Mutations in a minibinder against oncoprotein-induced transcript 3 protein

The target is oncoprotein-induced transcript 3 protein from Acroporidae, a family of corals, and the sequence used may be a single domain of it. The site is built mostly from loops, with a few strand residues, and mixes aromatic and polar side chains.

Target sequence: MEDFELTAFPKALLFMQVAVHLHAISTDPECNTYIVNRETDRSVMFLTDGSSDLKCDSTLAAGWYRFNSTAGSKMPTTCIRKNRCHTHASGWLNGAHPSPQEGIVNRIVCFNWNSNCCNWQTSIRVRNCGLFYVYYLTKPSPCYLRYCVTH

The binder is a 69-residue minibinder with two helices. Starting sequence: QDEEDKAIIKYHDDLFNRYVNLGQAVEKDGGKDKKTKKAFEEAKAEPPSAYKKKNAAIKRRKARKAAQQ

Here is the predicted structure of the unmutated complex.
């Protein structure tokens, strides 16, 4: 690093060091390292009409995920009709997303089938990283259960 | 078109309900009934295969009708 940058940047360098330091310290590992999911057919608007092979999350690797696609960036928080999200049993977050100050919260995901919005459940974790949510997802069972995404 | 789409949805719903019902039966008896367990494993494998065959036939039918329009 050149000396003129240090002397020309005393306040800017301090501000950059604080911003970089806050980024590295203020963001927990799950806000810095996560699996990005870009599957657009997780959209609550994706009608599962049988025109293509259905998907399920029964082989989903456990870990922290961020949804970032045209399907949206978060899980829906109201019951989603069956046969959405390119699966049979549509998965939705049964509870509010946390504030950034709440840290990691435990939540239930419900999977809707027939007249039961919570016919199956998984326990997940959620973190509000300020600009986006991250979800610690575990695989549901049986197959043809899938986590949905919305805006 | 709407009637055909309803039949496809009902077909998939029926297959998934059978899969779910068999899985619940296997869980209830701990897998002791070998016929039920075998039927569950076949139903578990069948939905992807059945969907592919049905979907291919539907796609061919829709393509023919669109070509007539």
């Amino acid at each position: 690093m050149e000396d003129f940058e240090l002397t020309a940047f005393p306040k800017a360098l301090l501000f950059m060091q604080v911003a970089v330091h806050l980024h590295a310290i203020s963001t927990d590992p799950e806000c810095n390292t996560y699996i990005v999911n870009r599957e657009t057919d997780r959209s609550v608007m994706f009608l599962t009409d049988g025109s293509s092979d259905l998907k399920c999350d029964s082989t989903l690797a456990a870990g922290w995920y961020r949804f970032n696609s045209t399907a949206g960036s978060k899980m829906p928080t109201t019951c989603i009709r069956k046969n959405r999200c390119h699966t049979h049993a549509s998965g939705w977050l049964n509870g509010a997303h946390p504030s950034p100050q709440e840290g990691i919260v435990n939540r239930i995901v419900c999977f809707n089938w027939n007249s039961n919005c919570c016919n199956w459940q998984t326990s997940i974790r959620v973190r509000n990283c300020g600009l986006f949510y991250v979800y610690y997802l575990t695989k549901p069972s049986p197959c043809y259960l899938r986590y949905c995404v919305t805006h | 078109q709407d009637e055909e789409d309803k039949a496809i949805i009902k077909y998939h719903d029926d297959l998934f309900n059978r899969y779910v019902n068999l899985g619940q039966a296997v869980e209830k008896d701990g897998g002791k009934d070998k016929k039920t367990k075998k039927a569950f494993e076949e139903a578990k494998a069948e939905p992807p295969s059945a969907y592919k065959k049905k979907n291919a036939a539907i796609k061919r039918r829709k393509a023919r009708k669109a070509a007539q329009q």

All structures and binding effects described here are computed, not measured. Each trial mutates the running best and is compared with it. The first running best is the starting design, which cannot be placed reliably on the target.

Trial 1 examines F16L+K59L, and predicted binding is diminished. Binder position 16 in helix 1 trades an aromatic ring for a smaller aliphatic group, while position 59 in helix 2 loses a positive charge. Neither design docks convincingly, so the loss cannot be traced to a contact or to either mutation. The pair is discarded.

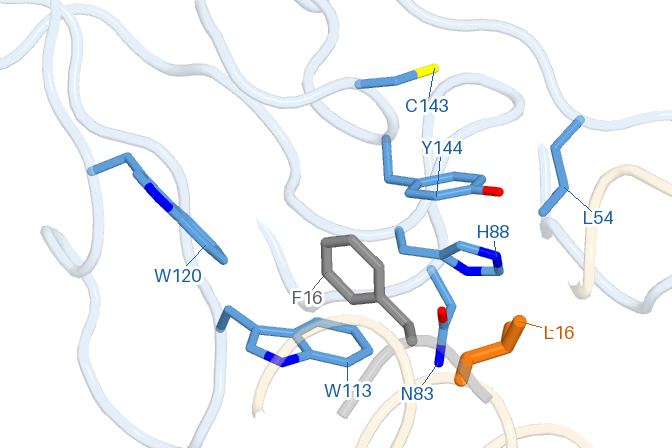
F16L near target H88, W113, W120 and Y144, with the old side chain in gray, the new one in orange and target residues in blue. The close-ups each come from a single predicted structure, whose polar contacts are dashed; the discussion ignores those that don't recur across predictions.

Trial 2 considers N55D, which tends to worsen binding in the model. It replaces a neutral amide in helix 2 with a carboxylate of similar size. The binder's placement is uncertain before and after, so contacts offer no explanation. N55 stays.

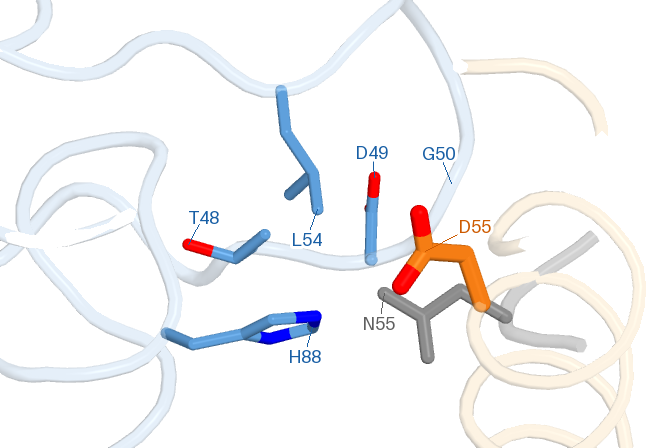
N55D near target T48, D49 and G50, with the old binder laid onto the new pose.

According to the prediction, the K52A variant of trial 3 binds about as well as the running best. Removing this long, charged side chain from helix 2 leaves the binding mode unresolved. The starting design remains the running best.

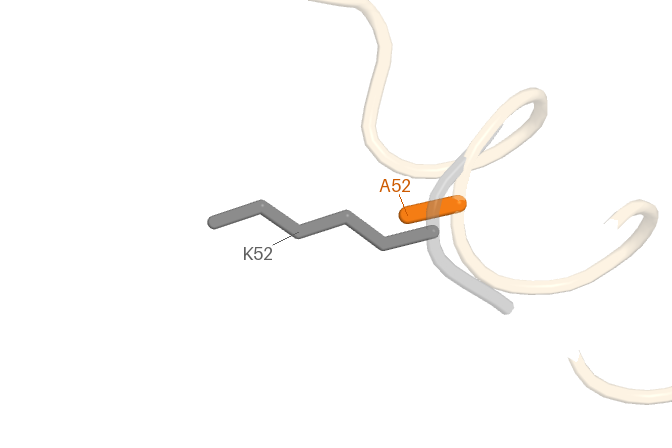
K52A, with the old binder laid onto the new pose and no target residue close enough to draw.

For predicted binding, H12Y in trial 4 is strongly beneficial. The binder now takes up a defined position, with helix 1 lying along target W113, W120 and P142. Yet Y12, which belongs to that helix, makes no consistent contact with the target. The effect may be indirect, perhaps through the binder's own conformation, but the contacts do not establish a cause. H12Y becomes the running best.

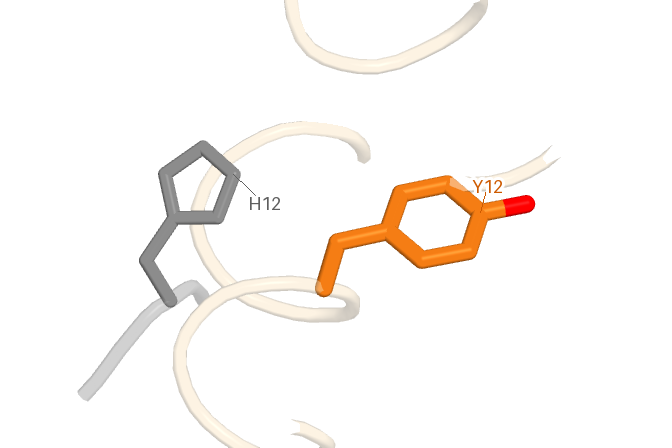
H12Y, with the old binder laid onto the new pose and no target residue near enough to appear.

Trial 5 introduces F16Y+E27D, and computed affinity falls sharply. In the running best, binder F16 nestles among target H88, W113, W120 and Y144, and E27, farther along helix 1, hydrogen-bonds to target S141. The variant no longer docks reliably. An added hydroxyl may fit poorly in that aromatic cluster, and the shorter aspartate may fail to reach S141, but the trial does not separate these possibilities. Both mutations are dropped.

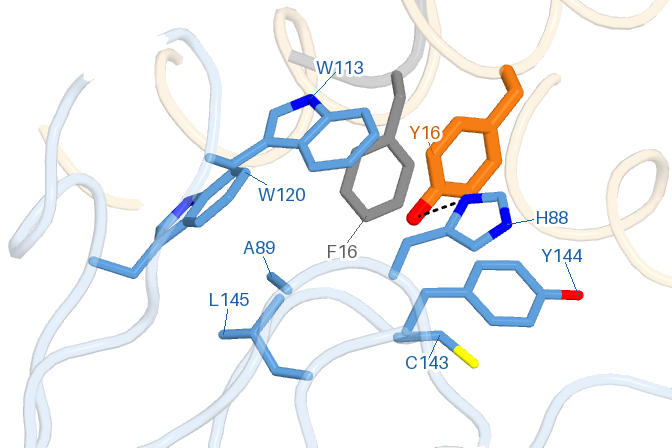
F16Y among target H88, W113, W120 and Y144.

Predicted affinity for the G23V variant of trial 6 goes down steeply. Binder G23 in helix 1 only grazes target P142, and with valine there the defined binding mode is lost. Glycine probably lets the helix pass close to this target loop, where a branched side chain would have no room. G23 is retained.

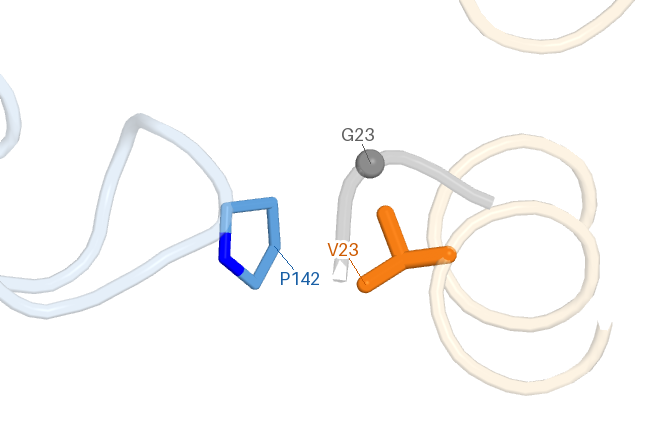
G23V beside target P142.

Trial 7 examines N21M+N55R, and modelled binding is greatly diminished. Binder N21 in helix 1 hydrogen-bonds to target W120, whereas methionine makes no lasting contact. In helix 2, N55 hydrogen-bonds to the backbone of target D49, while arginine instead rests against S51 and forms a salt bridge with D53.

The binder also shifts. Its D13 loses a backbone hydrogen bond to target W113 and gains a bond to N83, its N17 leaves N114 and N119 for W113, and its Y12 meets G50. The new salt bridge does not appear to compensate for the disturbance along helix 1, although neither mutation can be blamed alone. The variant is discarded.

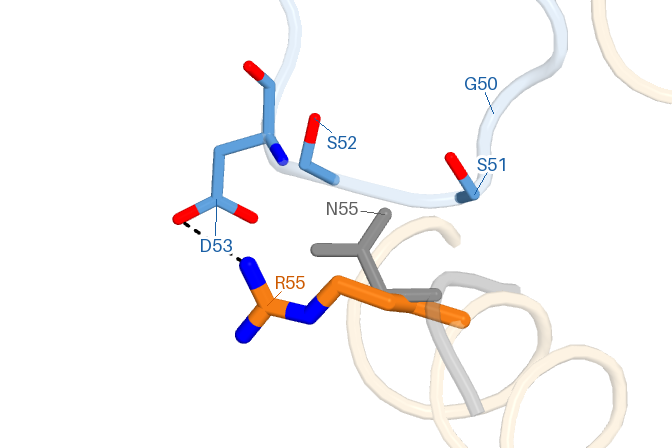
N55R near target G50, S51, S52 and D53, with the old binder laid onto the new pose.

Trial 8 considers Y19E+F40Y, which is predicted to worsen binding considerably. Binder Y19 in helix 1 lies against target P142 and C143, and F40 in helix 2 also touches P142. With both replaced, the model finds no dependable placement. A charge at 19 and a hydroxyl at 40 each add polarity around a nonpolar proline ring, so either could be responsible. Neither is kept.

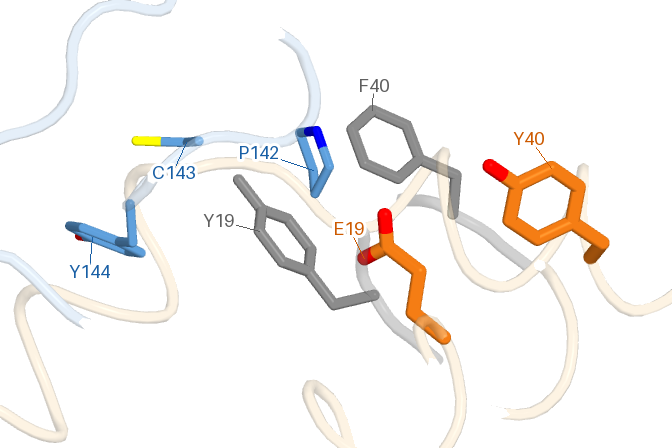
Y19E+F40Y around target P142, C143 and Y144.

According to the prediction, the P47Y variant of trial 9 binds better than the running best. The proline in helix 2 has no consistent target partner, but tyrosine reaches far enough to hydrogen-bond to target H88 and lean on Y144. Binder Y12 now also touches and hydrogen-bonds to H88.

In exchange, binder Y51 loses its contacts with target G50 and the T48 backbone, and N55 loses its bond to the D49 backbone. Engaging the aromatic part of the site seems to be worth more than these loop contacts. P47Y is carried forward alongside H12Y.

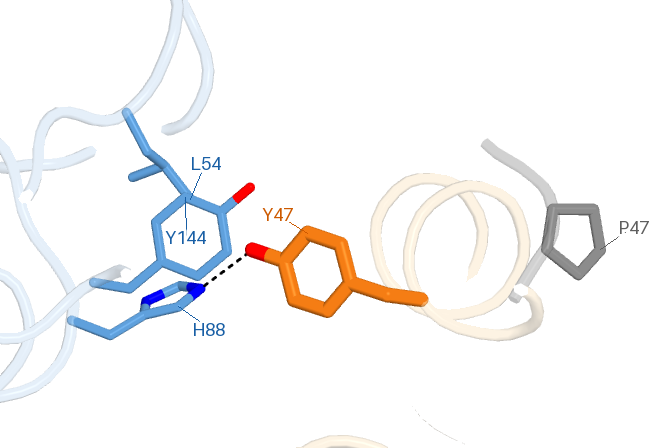
P47Y near target L54, H88 and Y144, with the old binder laid onto the new pose.

For predicted binding, V20M in trial 10 is harmful. Binder V20 in helix 1 sits against target W120, P142 and L145. Methionine keeps these partners and adds C143, but binder Y19 and F40 both lose touch with P142, and Y47 loses its hydrogen bond to H88. The longer side chain plausibly holds its neighbors off the surface. V20 stays.

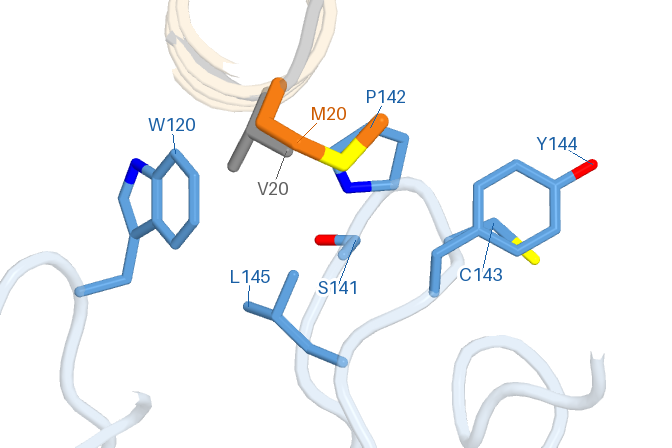
V20M among target W120, P142, C143 and L145.

Trial 11 introduces N17Q, and computed affinity roughly matches the running best. Binder N17 in helix 1 touches target W113, N114 and W120 and hydrogen-bonds to N119. Glutamine, one methylene longer, keeps the W120 contact and bonds to both N114 and N119, but gives up W113. The exchange appears to be an even one, and the running best is unchanged.

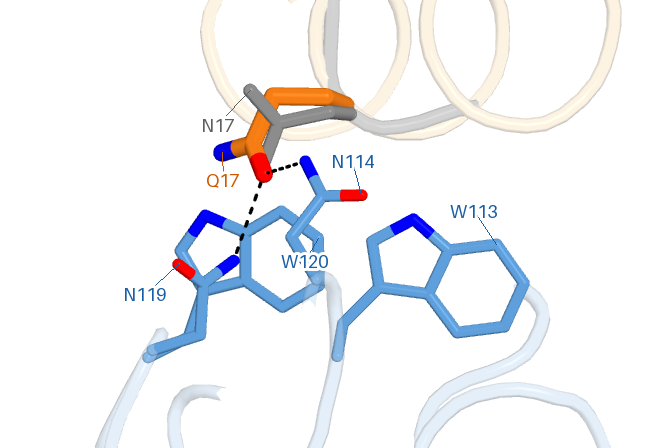
N17Q beside target W113, N114, N119 and W120.

Predicted affinity for the Y51L variant of trial 12 stays about the same. Either side chain at this helix 2 position rests on target L54, which suggests that a nonpolar group is sufficient. Elsewhere, binder F16 gains contact with target A89 and N17 gains a hydrogen bond to N114, without a net benefit. Y51 is retained.

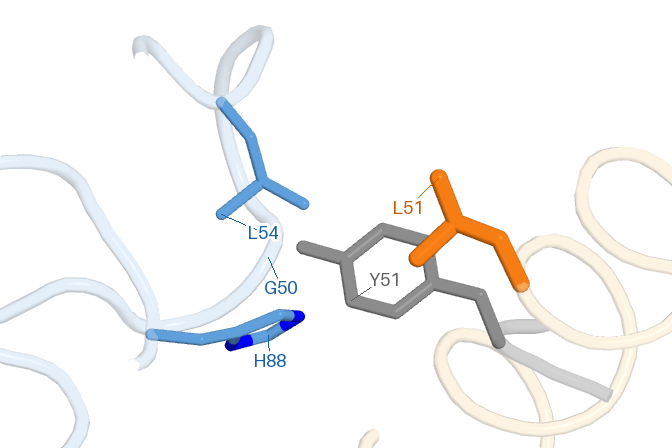
Y51L near target G50, L54 and H88.

Trial 13 examines N17W+N55D, and predicted binding is severely diminished. The variant loses its defined placement. Tryptophan may be too bulky for the space that binder N17 occupies among target W113, N114, N119 and W120. N55 only brushes target G50, but an aspartate there could be repelled by the neighboring D49, and N55D alone is also unfavorable in trial 2. Both mutations may contribute, and both are dropped.

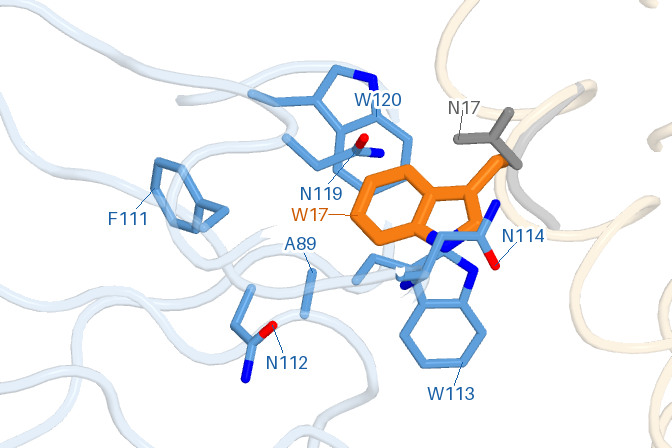
N17W near target W113, N114, N119 and W120, with the variant laid onto the earlier design's pose.

Trial 14 considers Y12P, which tends to leave modelled binding alone. Binder Y12 touches and hydrogen-bonds to target H88, whereas proline has no persistent contact. Proline also usually strains a helix, so the contacts do not account for this tolerance. The tyrosine's hold on H88 seems dispensable in this background, but Y12 stays in the running best.

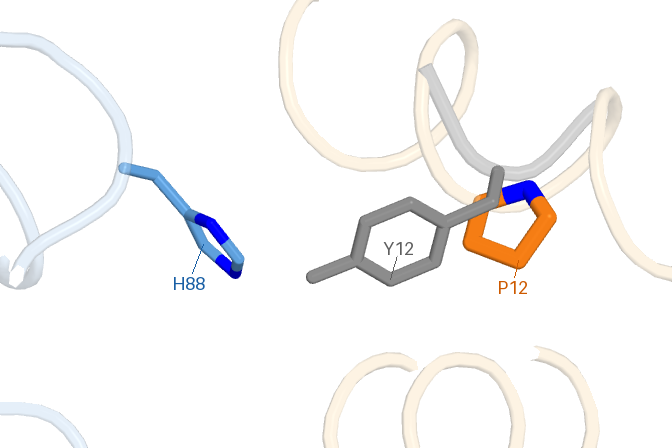
Y12P beside target H88.

According to the prediction, the V20Q+N21I variant of trial 15 binds far worse than the running best. Glutamine at binder position 20 still touches target W120 and P142 and adds a hydrogen bond to the C143 backbone, but loses L145. Isoleucine cannot reproduce the hydrogen bond from binder N21 to W120 and finds no regular partner.

Binder D13 also loses its backbone bond to target W113, and N17 parts from N119 and W120, while N55 settles against G50. Reversing the nonpolar and polar character of these adjacent positions apparently loosens helix 1, though their separate shares are unknown. The pair is discarded.

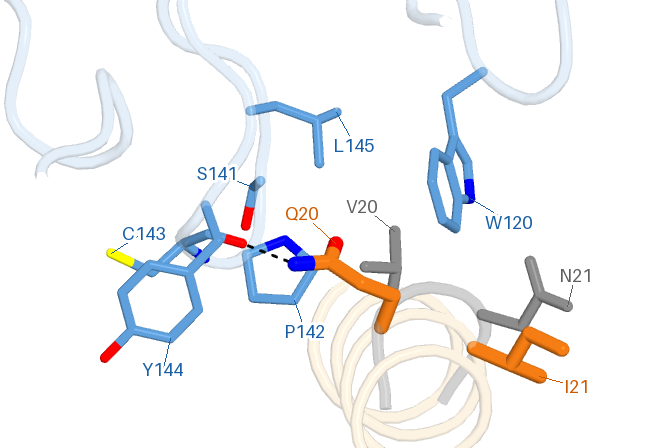
V20Q+N21I near target W120, P142, C143 and L145.

For predicted binding, Y19M in trial 16 is of little consequence. Binder Y19 lies against target P142 and hydrogen-bonds to the C143 backbone, while methionine only skims P142. Neither the ring nor its hydrogen bond therefore seems essential. The running best keeps Y19.

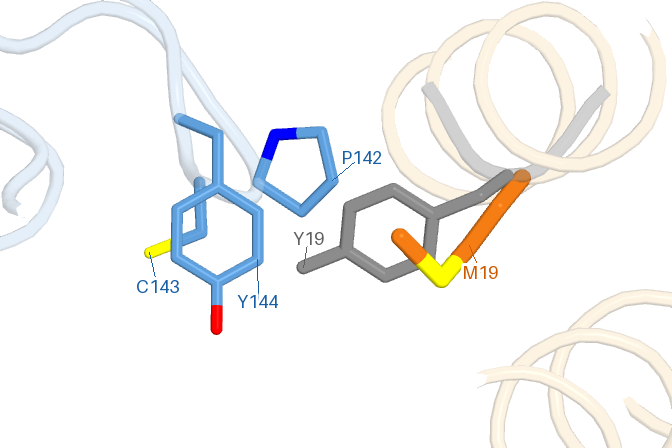
Y19M near target P142, C143 and Y144.

Trial 17 introduces Y12F+N17Q, and computed affinity increases relative to the running best. Without the hydroxyl, binder position 12 gives up its hydrogen bond to target H88, but the ring now lies against both H88 and W113. Q17 again bonds to target N114 and N119 and touches W120, while binder Y51 gains contact with target G50 and a hydrogen bond to its backbone.

Because N17Q alone is neutral in trial 11, the gain probably depends on F12, perhaps through its added contact with W113. Y12F is not tested alone, so it may also need Q17. Both mutations are carried forward.

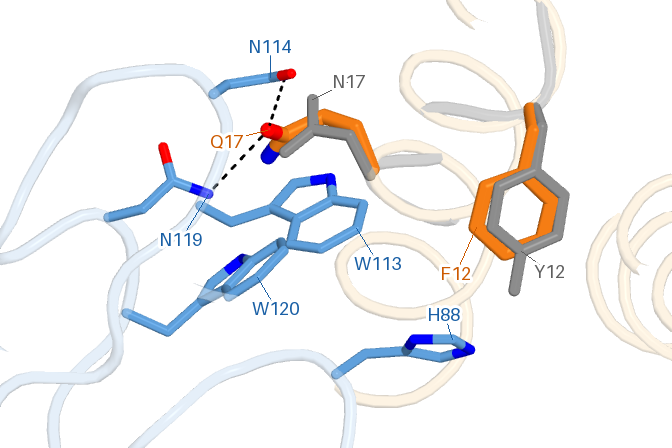
Y12F+N17Q among target H88, W113, N114, N119 and W120.

The best design overall is thus H12F+N17Q+P47Y relative to the start. It is predicted to bind far better than the starting design, and its interface is modelled with confidence. Final sequence: QDEEDKAIIKYFDDLFQRYVNLGQAVEKDGGKDKKTKKAFEEAKAEYPSAYKKKNAAIKRRKARKAAQQ

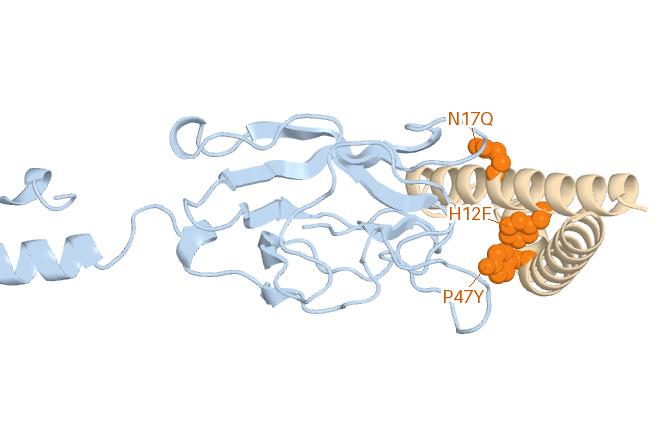
The final complex, with the target in pale blue, the binder in pale orange and the side chains that differ from the start as orange spheres.

Against this target, the predictions favor aromatic side chains around its aromatic cluster. Binder F16 is central, touching target H88, W113, W120 and Y144, with F12 against H88 and W113 and Y47 against H88 and Y144. Position 12 is the least understood, since tyrosine far outperforms histidine while proline can stand in for tyrosine. Near target P142, the predictions favor a compact, nonpolar V20 and glycine at 23, with F40 alongside. Binder position 19 accepts tyrosine or methionine, and position 51 accepts tyrosine or leucine against target L54.

Polar groups complete the modelled interface. Either amide at binder position 17 reaches target N119, and N21 hydrogen-bonds to W120. Binder D13 forms a salt bridge with target K82 and a backbone hydrogen bond to W113, and Q24 bonds to the S141 backbone, although neither position is tested by mutation.

The predictions most clearly disfavor valine at 23 and methionine at 20, probably because of crowding, along with aspartate at 55. Weaker evidence, drawn only from paired mutations, argues against replacing F16, putting tryptophan at 17, making 21 nonpolar, or adding polarity at 19, 20 and 40. Throughout, the predictions favor preserving the close fit of helix 1 over gaining an isolated new contact.